# Reshaping a minibinder against a Sphingomonas repressor

The target is a transcriptional repressor from Sphingomonas, or possibly one domain of it. Its site combines an arginine-rich loop near the N-terminus with a largely helical surface bearing tyrosines and more arginines.

Target sequence: MIRAAVPARRRCGEIDELVHGILAAGGRPLSAYDIAARASERTARVVPAQVYRTLARLMRQRRALRIEMLGAYVPCPASADLCLVCLECHGVQLIADEALRSIRDHAAGRRFRLTAAPVEAGGLCDACARVGDTNDTGGSMR

Starting minibinder, 78 residues: MIKVTKSEFEIVPPAPGPEPSEESPRLKVELSNGKTEYLYLGGDSVEIEDEDGNIVDSLSDADEDELIEFAEEFLNEQ

Co-folded model of the target and the binder:
């Protein structure tokens, strides 16, 4: 159902910069719903459908990247080849890393071509790994 | 100054895929300059996109205001 909107004048493209700013300031990956909620605190109501269209534009411009493991978005540097995703805190590190060439070569050897999208790898960041160590939960390496 | 010569309300279903998304209500408009553009209505503001999904940045401020007012009038009648 379309609600009757309270009119708000917003120039074309203004939402694109707002969404990018929210991503850049967020410090963690955000879902389209998270972005819509934060945008709506700062301007007229923004719904996830608007955010998805904006994110699609930002991704074509290489200004945003979707983290498939999380269903969430981060700002994108000009190039990134590898996304390290902490499975505990969901922190993301984006790396322009030529080591990915070895992975692409291996795939090519199996007649498989990787896309240009960054490769995602899940693991634990140092902070989250240390929580397990400090709890003395057993199983640590000797 | 451009004018809307024809309009049609549409609801674009979510794209297939794993990501949850919502329907996108929009007005498909044909303009006096021969172009077709889309006025997306889902929030408290209107987004104007061309047929490729890009933000339309070629409009004068007056033309942009005209399209936004057209969409707002449609919404006020719903």
């Amino acid at each position: 159902m379309i609600r009757a909107a309270v009119p708000a004048r917003r120039r074309c493209g203004e939402i694109d910069e707002l969404v990018h700013g929210i991503l850049a300031a967020g410090g963690r990956p955000l879902s389209a719903y998270d972005i819509a909620a934060r945008a709506s605190e700062r301007t007229a109501r923004v719904v996830p459908a608007q955010v998805y269209r904006t994110l699609a534009r930002l991704m074509r411009q290489r200004r945003a990247l979707r983290i498939e493991m999380l269903g969430a978005y981060v700002p994108c540097p000009a190039s990134a080849d590898l996304c390290l995703v902490c499975l505990e805190c969901h922190g993301v590190q984006l790396i322009a890393d030529e080591a990915l060439r070895s992975i692409r070569d291996h795939a090519a050897g199996r007649r498989f071509r990787l896309t240009a999208a960054p490769v995602e790898a899940g693991g634990l960041c140092d902070a989250c790994a240390r929580v397990g160590d400090t709890n003395d939960t057993g199983g640590s390496m000797r | 100054m451009i004018k809307v010569t024809k309009s049609e309300f549409e609801i674009v279903p979510p794209a297939p895929g794993p990501e949850p998304s919502e329907e996108s209500p929009r007005l498909k408009v044909e303009l006096s300059n021969g172009k077709t553009e889309y006025l997306y209505l889902g929030g408290d503001s209107v987004e104007i996109e061309d047929e490729d999904g890009n933000i339309v940045d070629s409009l004068s401020d007056a033309d942009e205001d005209e399209l936004i007012e057209f969409a707002e009038e449609f919404l006020n009648e719903q």

All structures and outcomes here come from computation, not from laboratory measurement. Each variant is built on the incumbent, the best design so far, and its changes carry forward only if it takes that design's place. Because changes arrive in groups, explanations for individual residues are inferences.

## The binder's loops and helix

E22W+E23I decreases predicted affinity. In the starting design, binder Glu22 rests against target Pro48, while binder Glu23 only grazes target Ala49. The variant cannot be placed reliably on the target, so there are no new contacts to explain the result.

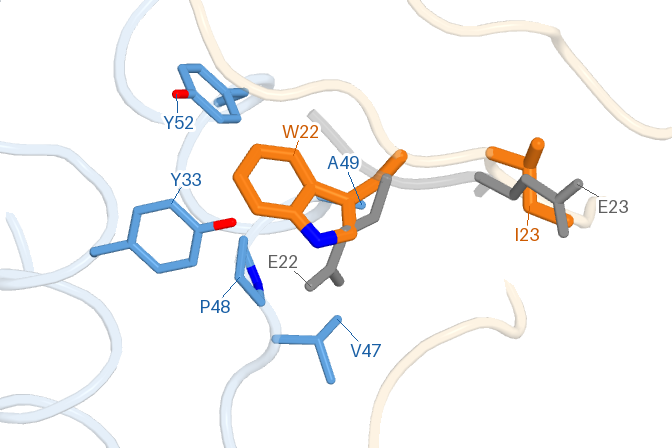
E22W+E23I is shown near target Tyr33, Pro48 and Ala49, with old side chains in gray, new ones in orange and target residues in blue. These views use one predicted model apiece and draw its polar contacts as dashes; the text goes by what most predictions agree on, which may be fewer bonds.

G43V+D44V+G53Y is expected to reduce affinity greatly. Binder Asp44 holds target Arg45 through a salt bridge and hydrogen bonds, and both glycines lightly brush the target. No dependable binding arrangement emerges afterward. Valine cannot form that bridge, and replacing glycines may also strain the loops.

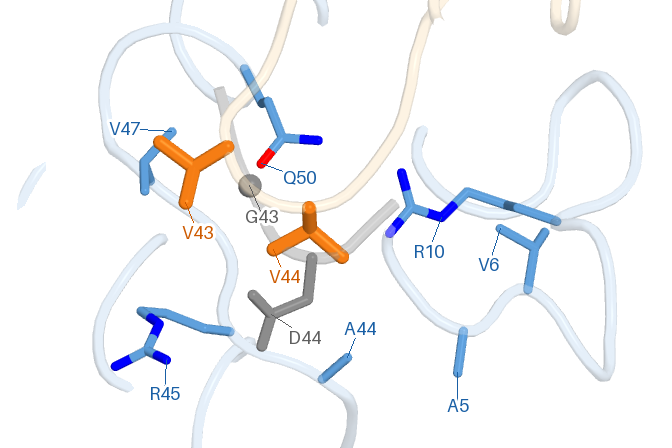
G43V+D44V is shown with target Arg10, Ala44, Arg45 and Gln50.

With P18A+I68Y+E69K, predicted affinity increases, and this variant becomes the incumbent. In the binder's helix, Tyr68 keeps isoleucine's contact with target Arg9 and adds a hydrogen bond to the backbone of target Arg10; binder position 69 stays peripheral. In the binder's loop, Ala18 now meets target Tyr52, while binder Glu19 leaves target Tyr52 and Arg66 for Tyr33. Either region could supply the gain.

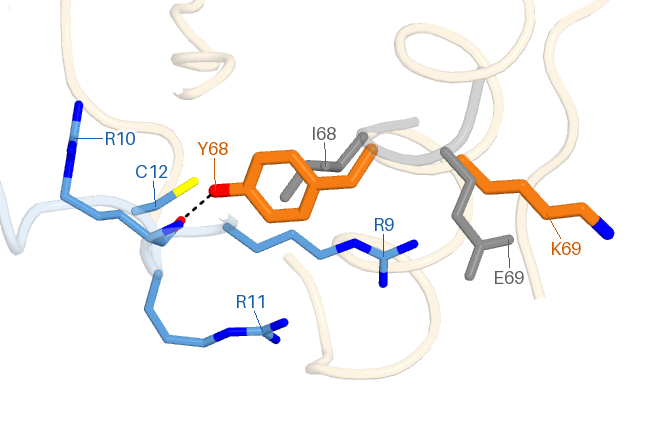
I68Y+E69K appears beside target Arg9, Arg10, Arg11 and Cys12.

D44E+D65F sharply decreases predicted affinity. Binder Glu44 still touches target Arg45 but loses aspartate's salt bridge to it, along with a backbone hydrogen bond to target Ala8. Binder Phe65 gives up bridges to target Arg9 and Arg11 and finds no lasting partner. Since glutamate preserves the charge, side-chain length may matter at position 44.

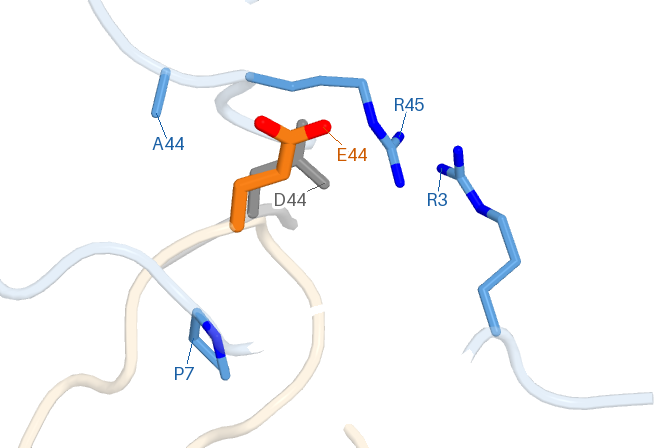
D44E is shown with target Pro7, Ala44 and Arg45.

A18L+E19L+E22H is expected to reduce affinity substantially. The incumbent's Ala18 lies against target Tyr52, and both its glutamates touch target Tyr33, with binder Glu22 hydrogen bonding there and to the backbone of target Ala49. The variant's placement is too uncertain to show which change is responsible.

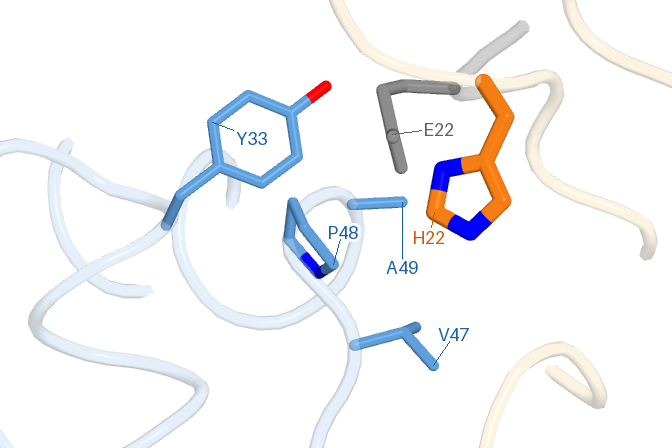
E22H appears near target Tyr33, Pro48 and Ala49.

G17F+E19P is expected to enhance affinity, and both changes carry forward. Where glycine offered almost nothing, binder Phe17 lies against target Met59 and Arg66. Binder Pro19 keeps the contact with target Tyr33 and adds Tyr52. The two rings plausibly bury more nonpolar surface, and proline may also steady the loop.

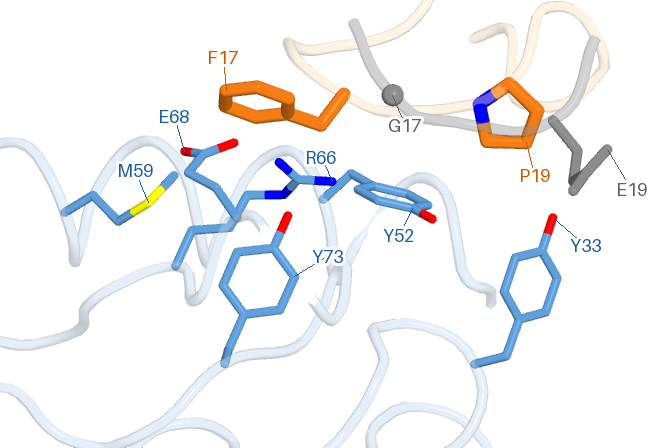
G17F+E19P is shown among target Tyr33, Tyr52, Met59 and Arg66.

## The contact strand and its surroundings

For P19E+S45Y+I55D, predicted affinity decreases steeply. On the binder's strand, Tyr45 trades serine's hydrogen bonds to target Arg10 and Gln50 for broader packing. Meanwhile binder Glu19 loses target Tyr52, and binder Asp55 loses isoleucine's contact with target Arg57. The tyrosine's wider reach apparently cannot compensate.

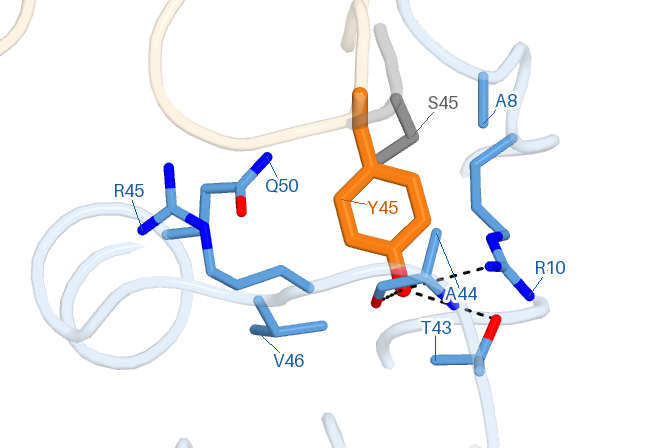
S45Y is shown with target Ala8, Arg10, Val46 and Gln50.

S21V+Y68E brings a large decrease in predicted affinity. Binder Ser21 only skims target Tyr33, but binder Tyr68 leans on target Arg9 and hydrogen bonds to the backbone of target Arg10 and Cys12. The variant yields no trustworthy complex. Losing the tyrosine is a plausible cause, even though glutamate complements this loop's charge.

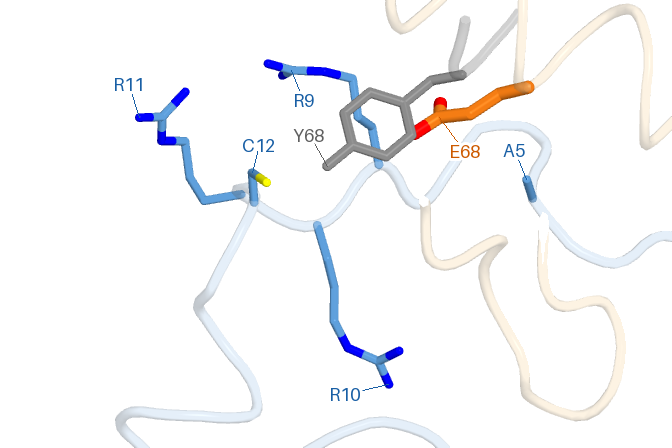
Y68E appears beside target Arg9, Arg10, Arg11 and Cys12.

F17E+E49Y+I55D is expected to reduce affinity. Binder Glu17 forms a salt bridge with target Arg66, but loses target Met59 and approaches the target's negatively charged Glu68. Binder Tyr49 replaces bridges to target Arg53 and Arg57 with packing and a hydrogen bond to Arg57. Binder Asp55 leaves that arginine and pairs with target Arg11. The new charge pairs seem insufficient to repay the losses.

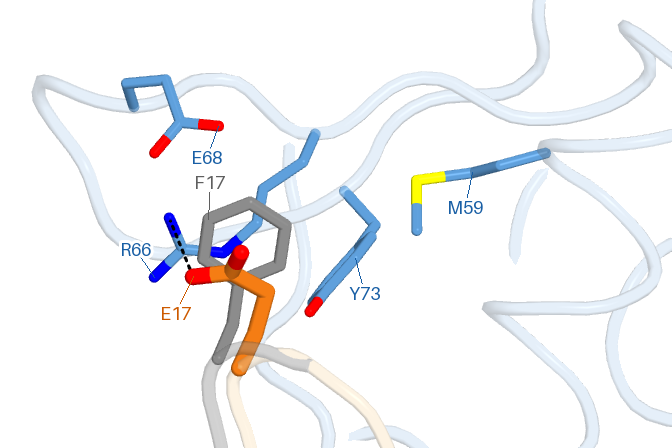
F17E is shown among target Met59, Arg66, Glu68 and Tyr73.

With F17D+E49Y, predicted affinity also decreases. Binder Asp17 bridges to target Arg66 and touches Tyr52 but misses Met59, while binder Tyr49 again forfeits its salt bridges. Binder Ile55 is intact here, so the changes at 17 and 49 are together enough for a loss.

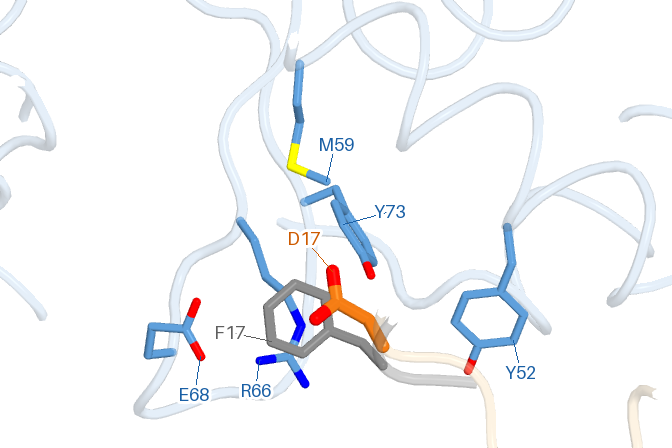
F17D appears with target Tyr52, Met59 and Arg66.

A18E+I55F+Y68I greatly decreases predicted affinity. The incumbent's Ala18 touches target Tyr52, its Ile55 nestles against target Cys12, Gly13 and Arg57, and its Tyr68 makes hydrogen bonds that an isoleucine side chain cannot. Crowding by phenylalanine is conceivable, but without a reliable model of the complex the cause stays open.

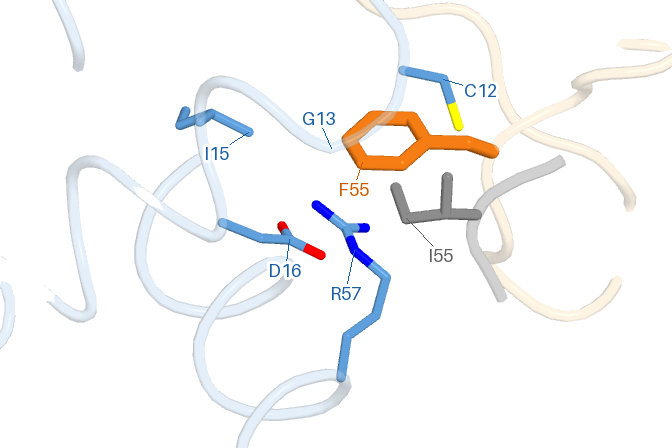
I55F is shown near target Cys12, Gly13, Asp16 and Arg57.

E22W+I55D is expected to reduce affinity. Binder Trp22 keeps glutamate's packing partners and adds target Tyr52, but sacrifices hydrogen bonds to target Tyr33 and the backbone of Ala49. Binder Asp55 loses target Arg57 and sits near target Asp16. Both lost hydrogen bonding and charge repulsion could contribute.

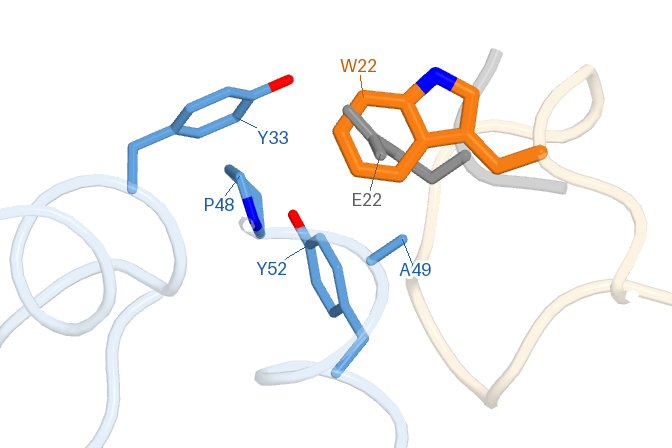
E22W appears among target Tyr33, Pro48, Ala49 and Tyr52.

## Along the target's N-terminal loop

D65L+K69R leaves predicted affinity essentially unchanged, and the incumbent stays. Binder Leu65 drops the salt bridge to target Arg9, and binder Arg69 loses lysine's faint contact with the same residue. That bridge therefore looks dispensable in this design, which cautions against blaming position 65 alone for the result of D44E+D65F.

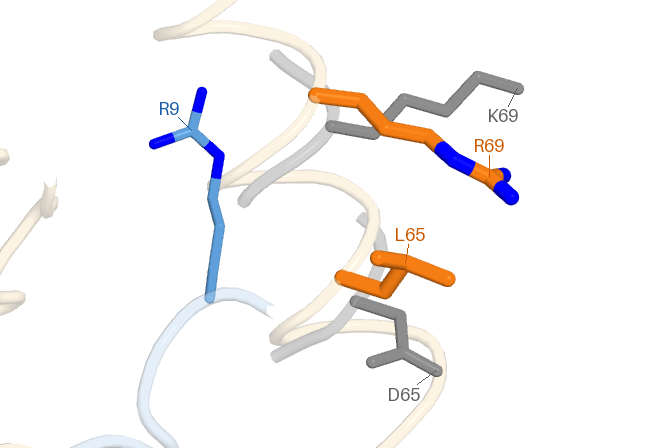
D65L+K69R is shown beside target Arg9.

After A18S+I55A, predicted affinity decreases sharply. Binder Ser18 preserves the contact with target Tyr52, whereas binder Ala55 scarcely reaches target Cys12, Gly13 and Arg57, which isoleucine covered. Alanine may be too small here, although binder Glu22 also loses contacts with target Pro48 and Ala49.

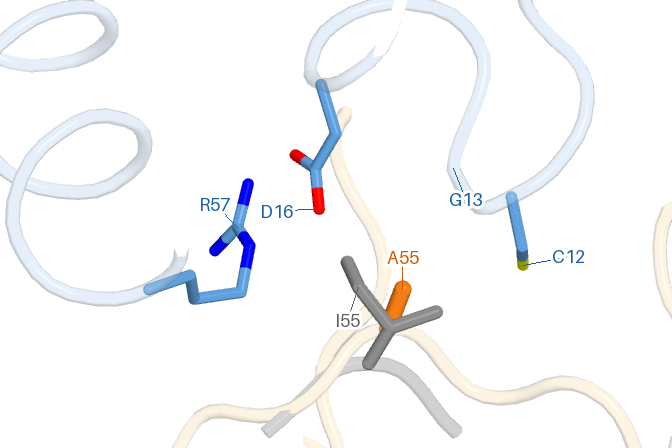
I55A appears with target Cys12, Gly13, Asp16 and Arg57.

P19M+Y68T is expected to reduce affinity. Binder Met19 loses proline's fit against target Tyr33 and Tyr52, and nearby binder Phe17 slips off target Met59. Binder Thr68 still touches target Arg9 but lacks tyrosine's hydrogen bonds to the target backbone, probably because its hydroxyl cannot reach as far.

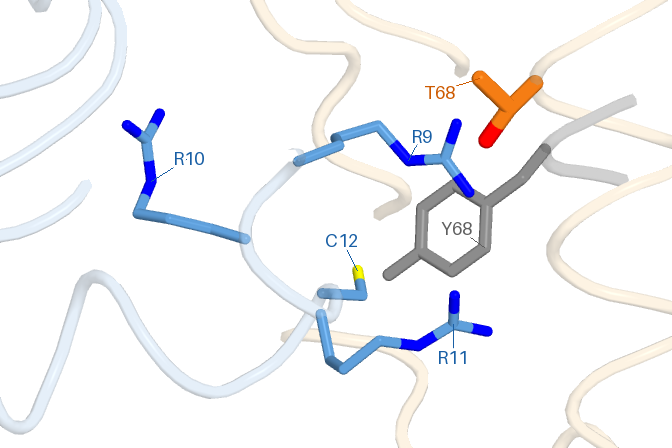
Y68T is shown beside target Arg9, Arg10, Arg11 and Cys12.

P25E+E47W+I55T increases predicted affinity and becomes the incumbent. Binder Trp47 exchanges glutamate's contact with target Ile15 for packing against Arg10 and Gln50, whose flat polar groups can suit an aromatic ring. Binder Thr55 keeps target Arg57 while releasing Cys12 and Gly13, and binder Glu25 has no stable target partner. Binder Val46 also gains backbone hydrogen bonds to target Ala8 and Arg10, though these appeared with F17E+E49Y+I55D too, so they do not guarantee a gain.

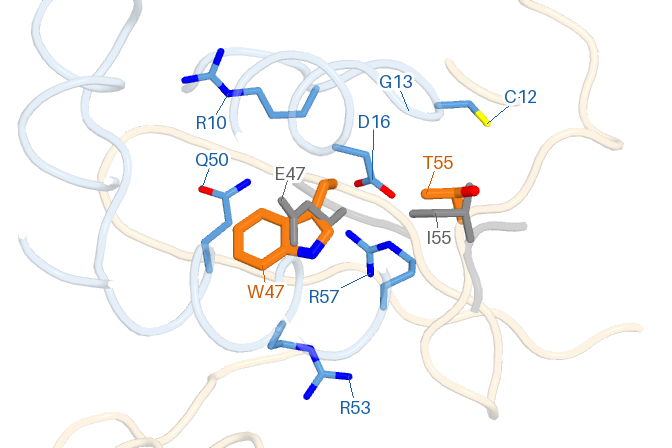
E47W+I55T appears among target Arg10, Cys12, Gln50 and Arg57.

A18N+W47L+T55G is expected to reduce affinity greatly. Binder Leu47 lies along target Arg10, Arg11 and Cys12 but loses Gln50, and binder Gly55 no longer reaches target Arg57. Binder Asn18 retains target Tyr52, yet neighboring binder Phe17 loses target Met59 and Arg66. The damage seems spread across the interface.

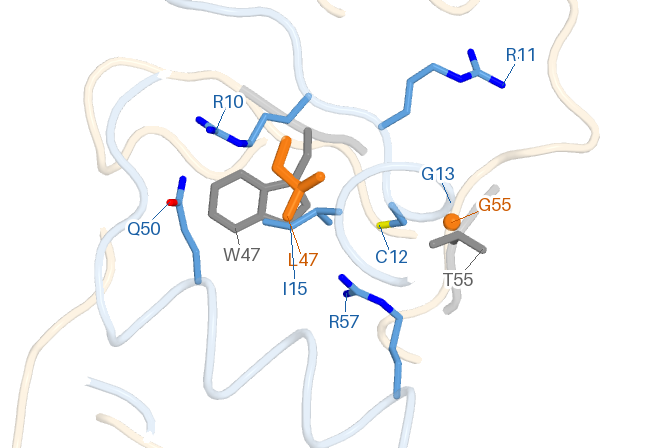
W47L+T55G is shown with target Arg10, Cys12, Gln50 and Arg57.

With S45Y+T55D+Y68I, predicted affinity decreases. Binder Tyr45 spreads over target Arg10 and the stretch from Thr43 to Val46, possibly displacing its neighbors: binder Trp47 loses target Arg10, and binder Asp44 loses its bridge to target Arg45. Binder Asp55 shifts from target Arg57 to Cys12 and Gly13, while binder Ile68 keeps only target Arg9.

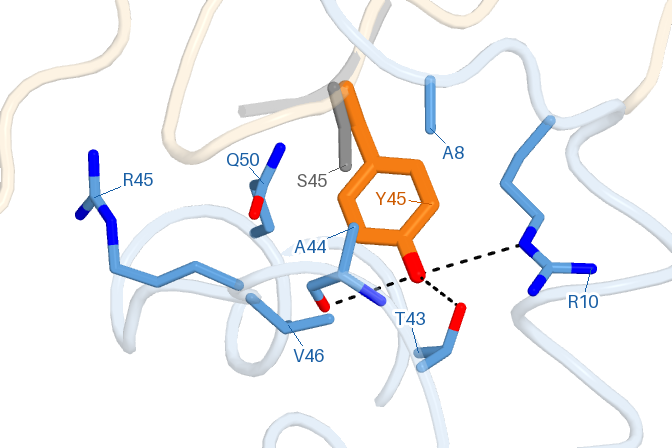
S45Y appears near target Arg10, Thr43, Arg45 and Val46.

## The whole interface

The best design combines P18A+I68Y+E69K, G17F+E19P and P25E+E47W+I55T. Its interface is modelled with confidence, and its predicted affinity is far higher than that of the start.

Final sequence: MIKVTKSEFEIVPPAPFAPPSEESERLKVELSNGKTEYLYLGGDSVWIEDEDGNTVDSLSDADEDELYKFAEEFLNEQ

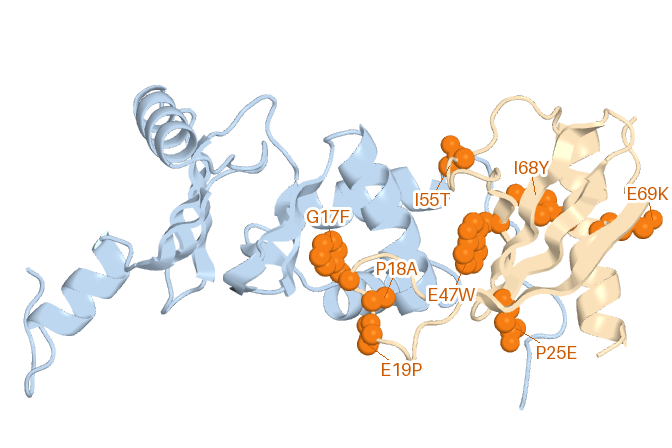
The final complex shows the target in pale blue and the binder in pale orange, with orange spheres marking side chains that differ from the start.

In the binder loop facing target Tyr52, Met59 and Arg66, the predictions favor nonpolar packing: an aromatic ring at 17, a small residue at 18 and proline at 19. Alongside them, they favor glutamate at 22, which hydrogen bonds to target Tyr33.

Against the target's arginines, they favor a mixture of acids and rings. Binder Asp44 pairs with target Arg45, and binder Glu49 with target Arg53 and Arg57. Binder Trp47 covers target Arg10 and Gln50, while binder Tyr68 combines packing with a hydrogen bond to the target backbone. Small, polar serine suits binder position 45, and position 55 appears to prefer a branched residue, threonine or isoleucine, that touches target Arg57.

The predictions disfavor variants carrying acids at binder positions 17, 55 or 68, tryptophan at 22, tyrosine at 45 or 49, or very small residues at 55, although none of these changes is tested alone. Even on this arginine-rich surface, they favor well-placed packing and hydrogen bonds over simply adding negative charge.